Interviewer: The target is a VRR-NUC domain-containing protein: MERERDIEKYLKAQVEEMGGLFMKFVSPGNDGVPDRIAIMPGGHVWFVELKTSKGRTTAIQEWQIEQLKKRDVPAIVVKGMIGARVFIETLRDEQDGLL

The starting nanobody, numbered sequentially along its chain, is: QVQLVESGGGLVQAGGSLRLSCAASGFTFIILLTGWYRQAPGKQRELVAAILKNGSIHYADFVKGRFTISRGNAKNTVYLQMNSLSVEDTAVYYCATETLDRTTRRFSEYWGQGTQVTVSS

In silico complex, binder last:
């Protein structure tokens, strides 16, 4: 069974292997903010909402992500292990200058 | 702006085959993943198969070797070859992509309108 905790462990390990930080993000009074931040070498920051493959974003989570996107702040919903692999591949490509 | 158009659906007898196509146009973004999803009446939409930018492929467990996802030579079209179809495969099949705008680093998700697959017994 796919669990959010297992996906988080994968993301954290991969981000740290690349020299980054993978941290919880909490903004009291602001429901639905993405619950993780990935901070990569070179000053690249990504807000991450983590879900299992069957998980759904709530309306308030979608609204918060759109607010970040409207301000050109990177934000992603990572769904399941497949989504996590896509995100990690994207980070690696950016770090390697392949984007 | 990315637009996705599915085709290839229709009515087929159980045990038969269909090949779905997803044609993508309007690319100014990097395609990170293209996937096929399906939704039967009264059921949740579910992943069928996905192909990632690097070529990695994932299939849902229910596929059991019956379906094959592939990319066309021009990489603007993704196919789903569906063999050994059963009544339980009846659904609307959607193509979807996850994209990245390299300038803004914005992730976006795009969906086609869907193509009906009906498998008769």
């Amino acid at each position: 069974m796919e669990r959010e905790r297992d996906i988080e462990k994968y993301l954290k390990a991969q981000v740290e292997e690349m020299g980054g930080l993978f941290m919880k993000f909490v903004s009291p009074g602001n429901d639905g903010v993405p619950d993780r931040i990935a901070i990569m070498p070179g000053g690249h920051v990504w807000f991450v909402e983590l879900k299992t493959s069957k998980g759904r974003t709530t309306a308030i989570q979608e609204w918060q992500i759109e607010q970040l996107k409207k301000r050109d702040v990177p934000a992603i919903v990572v769904k399941g292990m497949i989504g996590a692999r896509v995100f990690i591949e994207t980070l690696r490509d950016e770090q390697d200058g392949l984007l | 702006q990315v637009q996705l158009v599915e085709s290839g659906g229709g009515l087929v007898q159980a045990g038969g085959s269909l090949r779905l196509s997803c044609a993508a146009s309007g690319f100014t973004f990097i395609i990170l993943l293209t996937g096929w999803y399906r939704q039967a009446p009264g059921k949740q939409r579910e992943l069928v198969a996905a192909i990632l930018k690097n070529g990695s492929i994932h299939y849902a467990d229910f596929v059991k070797g019956r379906f094959t996802i592939s990319r066309g030579n021009a990489k603007n079209t993704v196919y789903l070859q569906m063999n050994s179809l059963s009544v339980e495969d009846t659904a609307v099949y959607y193509c979807a992509t996850e994209t990245l705008d390299r300038t803004t680093r914005r992730f976006s998700e795009y969906w086609g309108q869907g193509t009906q697959v009906t498998v008769s017994s």

Every structure and binding effect we discuss is computed, not measured.

Does K53F make this a better or a worse binder?

Designer: A worse one, by prediction. Lys53, in the binder's CDR2, forms a salt bridge with target Asp93. Phenylalanine gives up that charge pair and rests against target Leu99, apparently a poor exchange. The starting design remains the parent sequence.

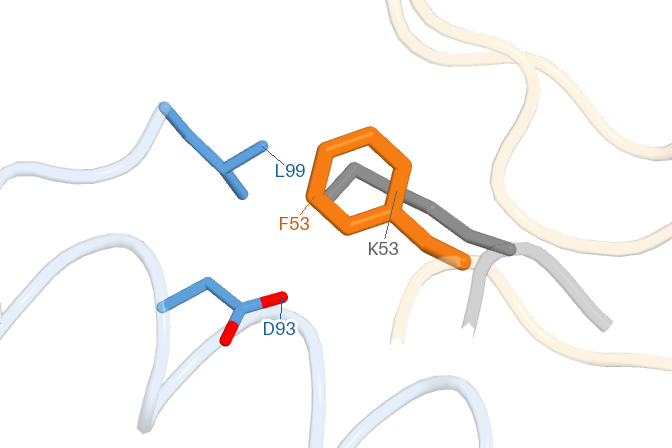
K53F near target Asp93 and Leu99, with the old side chain in gray, the new one in orange and target residues in blue. Dashes in these pictures mark polar contacts in a single prediction; the text counts only contacts that most of the models share.

Interviewer: Could E98Q and R102P together boost binding?

Designer: Yes, they are predicted to. Both lie in CDR3. Gln98 removes a charge beside target Val86 and also brushes target Ile76. Pro102 keeps contact with target Leu99 but loses arginine's hydrogen bond to its backbone. Less charge near a nonpolar surface or a stiffer loop might help, though neither substitution can be credited alone. Both enter the parent sequence.

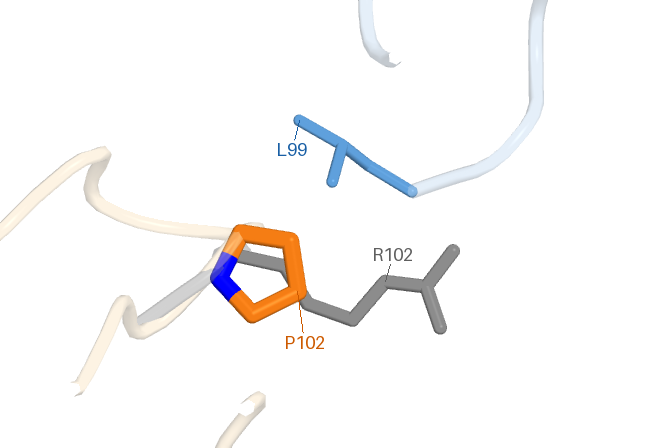
R102P beside target Leu99.

Interviewer: Hypothetically, would R105Q make binding worse or better?

Designer: Worse, in the model. Arg105 in CDR3 lies against target His44, Trp46 and Pro74, hydrogen bonding to His44 and forming a salt bridge with Glu94. Glutamine retains only the Pro74 contact and a hydrogen bond to Glu94. Binder Arg106 gains a salt bridge to target Glu66, but that seems not to offset the lost reach and charge. Arg105 stays.

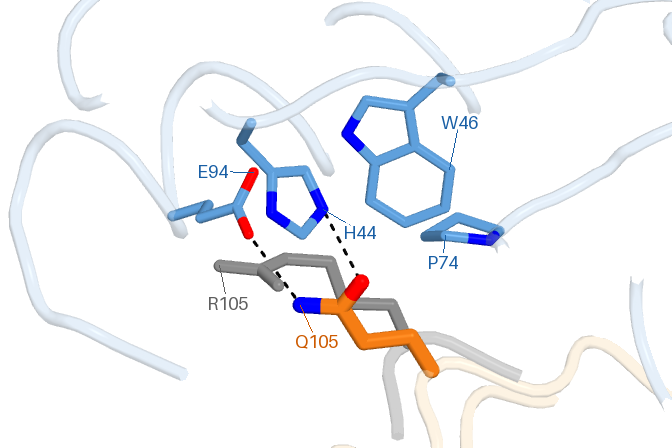
R105Q with target His44, Trp46, Pro74 and Glu94.

Interviewer: Summarise the binding consequence of the R106W variant.

Designer: Predicted binding is essentially unaltered. Arg106 in CDR3 leans on target Lys69 and hydrogen bonds to its backbone. Tryptophan keeps the packing without the bond, suggesting that this bond contributes little. The parent sequence keeps arginine.

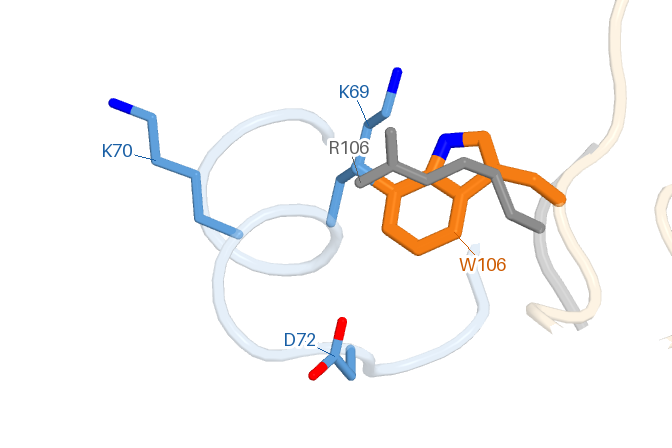
R106W near target Lys69, Lys70 and Asp72.

Interviewer: Would you label L52F a gain, a loss or neutral?

Designer: A predicted gain. Leu52 in CDR2 sits against Arg85 and Val86 on a target helix, and phenylalanine extends that contact to Ile82. The larger ring probably covers this nonpolar patch more fully. Nearby, binder Ser56 gains a hydrogen bond to target Arg85, while binder Asn54 loses its contacts with target Glu89. Phe52 is carried forward.

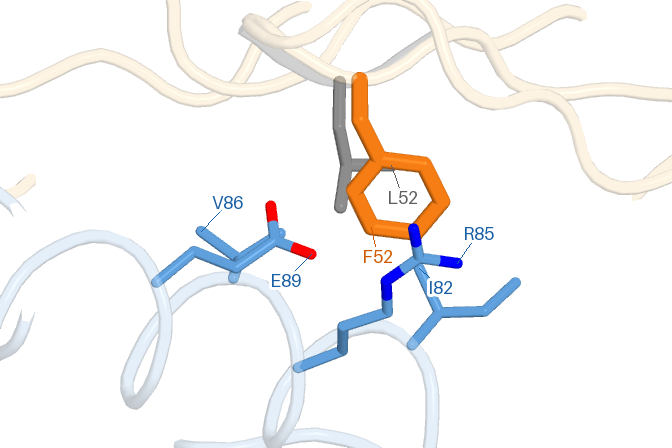
L52F with target Ile82, Arg85, Val86 and Glu89.

Interviewer: Can you assess whether R106T gives a better or a worse binder?

Designer: Neither; the prediction stays comparable. In this parent sequence, Arg106 contacts target Lys69 and forms a salt bridge with target Asp72. The short threonine makes no lasting contact, so those interactions appear dispensable. The substitution is not kept.

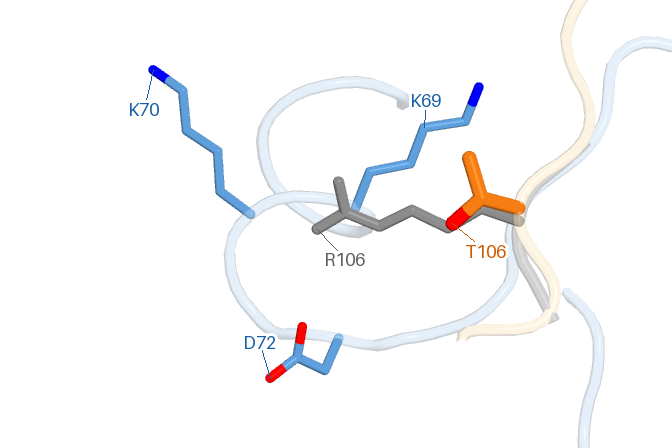
R106T near target Lys69, Lys70 and Asp72.

Interviewer: Could F52G raise affinity for the target?

Designer: No, it is expected to lower it. Without a side chain, binder position 52 only grazes target Ile82 and Val86 and loses Arg85. Other contacts rearrange, with binder Ala50 reaching Ile82 and binder Ser56 losing its bond to Arg85, but nothing seems to replace the ring. Phe52 stays.

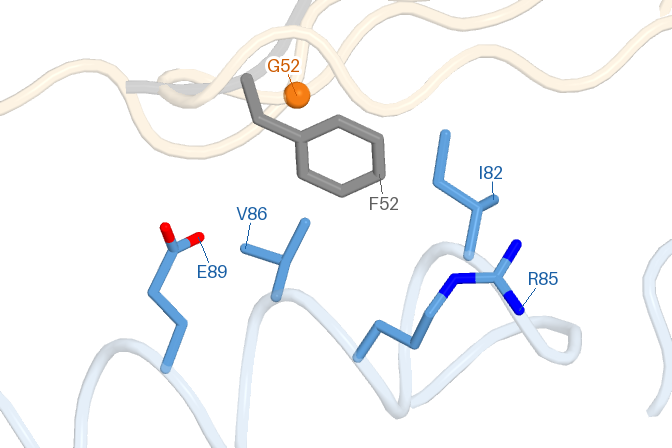
F52G with target Ile82, Arg85, Val86 and Glu89.

Interviewer: Would F52V combined with P102I bind worse or better?

Designer: Far worse, according to the prediction. Binder Val52 reaches only Val86 of the three target residues that phenylalanine covers. Binder Ile102 sits more closely against target Leu99 than proline does here, but neighbouring Leu100 loses that contact. Reduced coverage of the helix is a plausible cause, although the two effects cannot be separated. Neither substitution is kept.

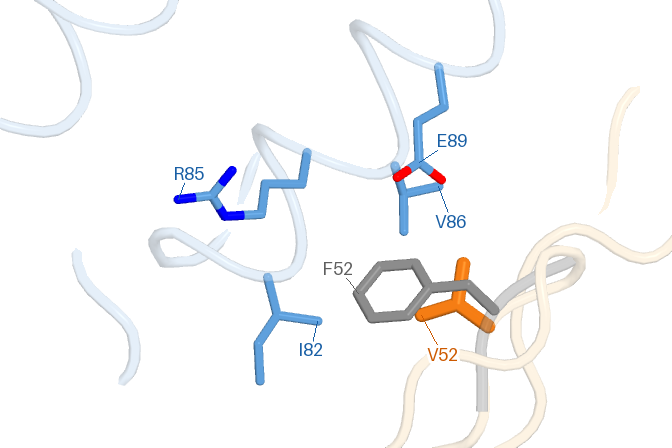
F52V with target Ile82, Arg85, Val86 and Glu89.

Interviewer: How would you summarise the variant with I30M and E109G?

Designer: Reduced binding is predicted. Met30 in CDR1 touches target Leu99 just as isoleucine does, and CDR3 position 109 has no stable target contact in either form. Elsewhere, binder Phe107 loses its backbone hydrogen bond to target Lys69, while other contacts appear. The contacts do not clearly explain this result, and the parent sequence is unchanged.

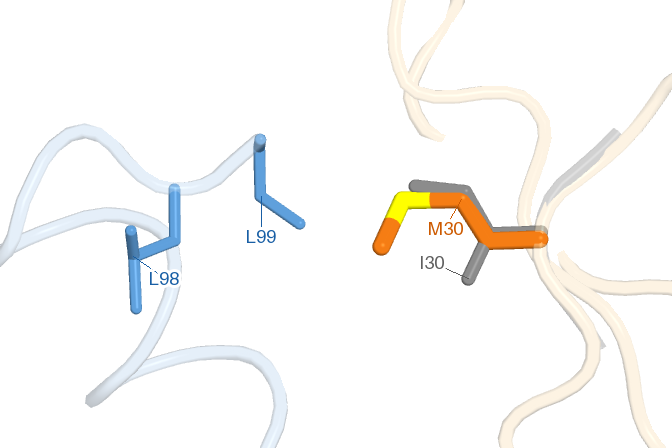
I30M beside target Leu98 and Leu99.

Interviewer: Is F107E a gain, a loss or neutral?

Designer: A computed gain. Phe107 in CDR3 lies against target Trp46, Ile76, Phe87 and Thr90. Glutamate keeps the Ile76 contact and the backbone hydrogen bond to target Lys69, and adds a salt bridge to that lysine. Binder Leu100 now meets Trp46, while binder Thr104 and Arg106 engage target Asp72 and Glu66, respectively. The charge pairing and redistributed loop contacts may outweigh the lost ring. Glu107 joins the parent sequence.

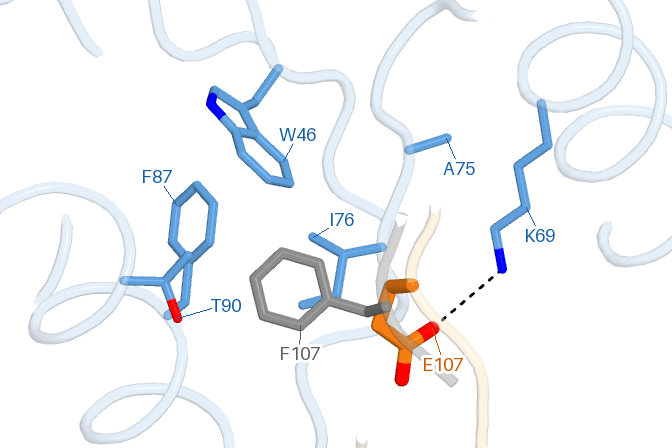
F107E among target Trp46, Lys69, Ile76, Phe87 and Thr90.

Interviewer: On this parent sequence, does K53F make a better or a worse binder?

Designer: A far worse one, by prediction. The salt bridge to target Asp93 is again removed, and this time the binder cannot be placed reliably, so there are no new contacts to interpret. Both K53F variants suggest that the charge pair matters. Lys53 stays.

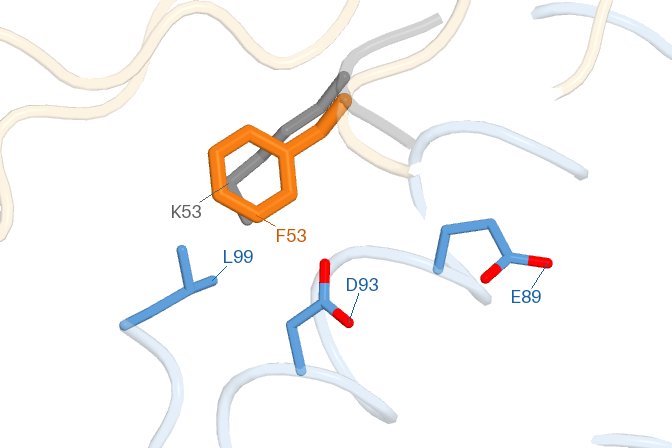
K53F near target Glu89, Asp93 and Leu99.

Interviewer: Could F52Y strengthen binding?

Designer: No, modelled binding falls sharply. Tyrosine hydrogen bonds to the backbone of target Lys79 and touches Ile82, Gly83 and Val86, leaving Arg85. The binder shifts, and its Leu33 and His58 lose target Ile82, with Leu33 also losing Val86. Accommodating the hydroxyl may disturb the surrounding packing. The variant is set aside.

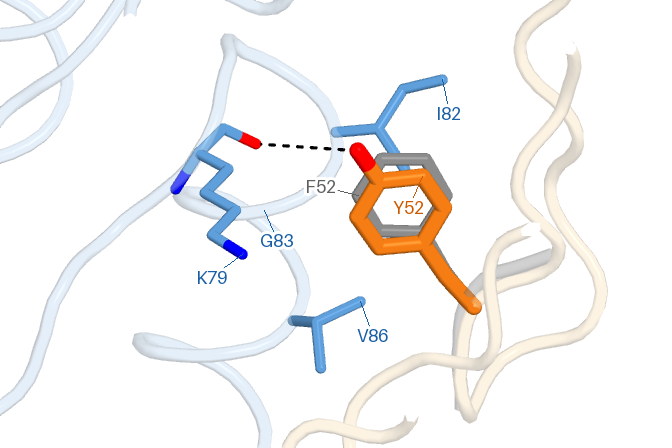
F52Y with target Lys79, Ile82, Gly83 and Val86, the old binder laid onto the new pose.

Interviewer: Hypothetically, would F52H be worse or better?

Designer: Far worse, in the model, with no dependable binding arrangement to inspect. Histidine is smaller and more polar than phenylalanine, so it may be a poor partner for target Ile82 and Val86. The parent sequence retains Phe52.

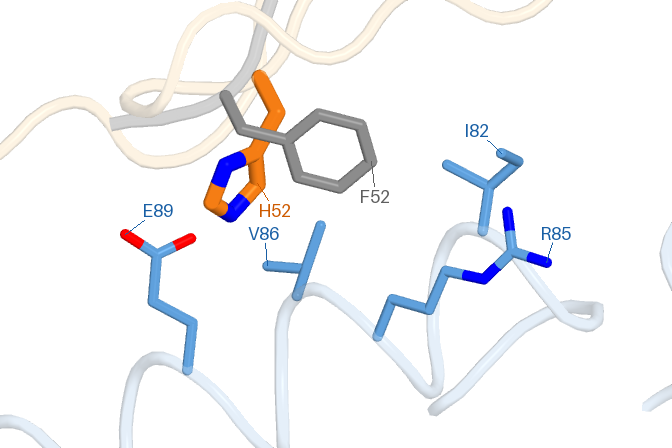
F52H with target Ile82, Arg85, Val86 and Glu89.

Interviewer: Summarise what L32Y does to binding.

Designer: It enhances predicted binding. Leu32 in CDR1 touches only target Val86. Tyrosine stretches along the same helix to add Glu89, Thr90 and Asp93, and hydrogen bonds to Asp93. A ring with a polar tip seems well matched to a surface that runs from nonpolar to acidic. Among other changes, binder Glu107 trades its backbone hydrogen bond to target Lys69 for a bond to the backbone of target Val77, and framework Leu47 reaches target Ile82. Tyr32 is carried forward.

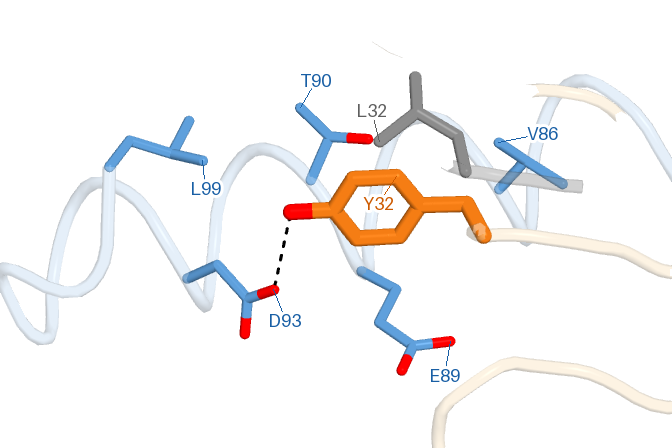
L32Y with target Val86, Glu89, Thr90, Asp93 and Leu99.

Interviewer: Label the F52L variant as gain, loss or neutral.

Designer: A predicted loss. Restoring leucine keeps target Arg85 and Val86 but gives up Ile82, which binder Leu47 also loses. Binder Glu107 loses its bond to target Val77 as well. The ring's reach appears to matter even with Tyr32 present, and Phe52 stays.

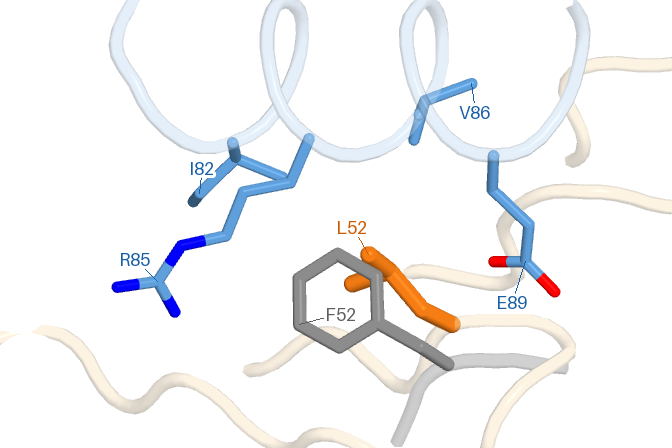
F52L with target Ile82, Arg85, Val86 and Glu89.

Interviewer: Does S56G turn this into a better or a worse binder?

Designer: Neither; computed binding is about the same. Ser56 in CDR2 now only skims target Arg85, as does glycine, so the side chain probably contributes little. Serine is retained.

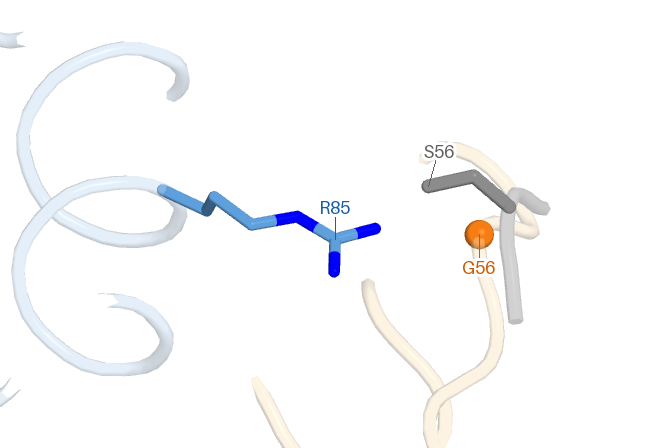
S56G beside target Arg85.

Interviewer: Which design comes out best overall?

Designer: The one carrying L32Y, L52F, E98Q, R102P and F107E. It is predicted to bind far better than the starting nanobody, and its interface is modelled with confidence. Its sequence is: QVQLVESGGGLVQAGGSLRLSCAASGFTFIIYLTGWYRQAPGKQRELVAAIFKNGSIHYADFVKGRFTISRGNAKNTVYLQMNSLSVEDTAVYYCATQTLDPTTRRESEYWGQGTQVTVSS

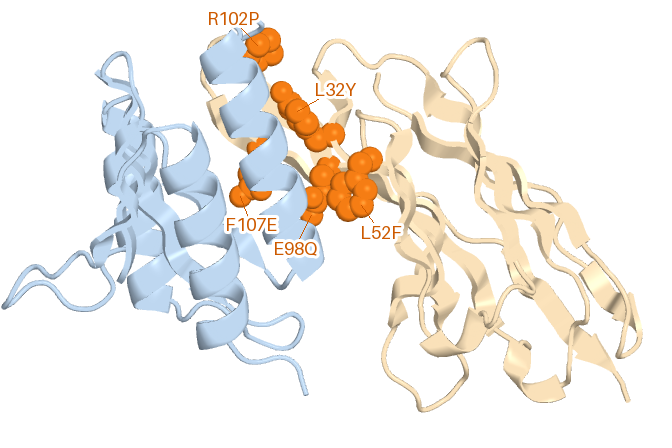
The whole final complex, with the target in pale blue, the binder in pale orange and side chains that differ from the start as orange spheres.

Interviewer: What does this target want from a binder?

Designer: The predictions favor broad coverage of the target helix from Ile82 to Asp93. At its nonpolar end, they favor phenylalanine at binder position 52, with Leu33, Leu47 and His58 also gathered around target Ile82. Toward its acidic end, they favor binder Tyr32 for packing and a hydrogen bond, and a positive Lys53 to pair with target Asp93.

In CDR3, they favor a long, positive Arg105 spanning target Trp46, Pro74 and Glu94, and glutamate over phenylalanine at 107, beside target Ile76 and Val77. Binder Gln98 and Pro102 are supported only as a pair, while positions 56 and 106 tolerate the substitutions tried.

The predictions argue against replacing binder Lys53 with phenylalanine or Arg105 with glutamine, and against combining I30M with E109G. At position 52, they disfavor both smaller side chains and more polar rings, even one that adds a hydrogen bond.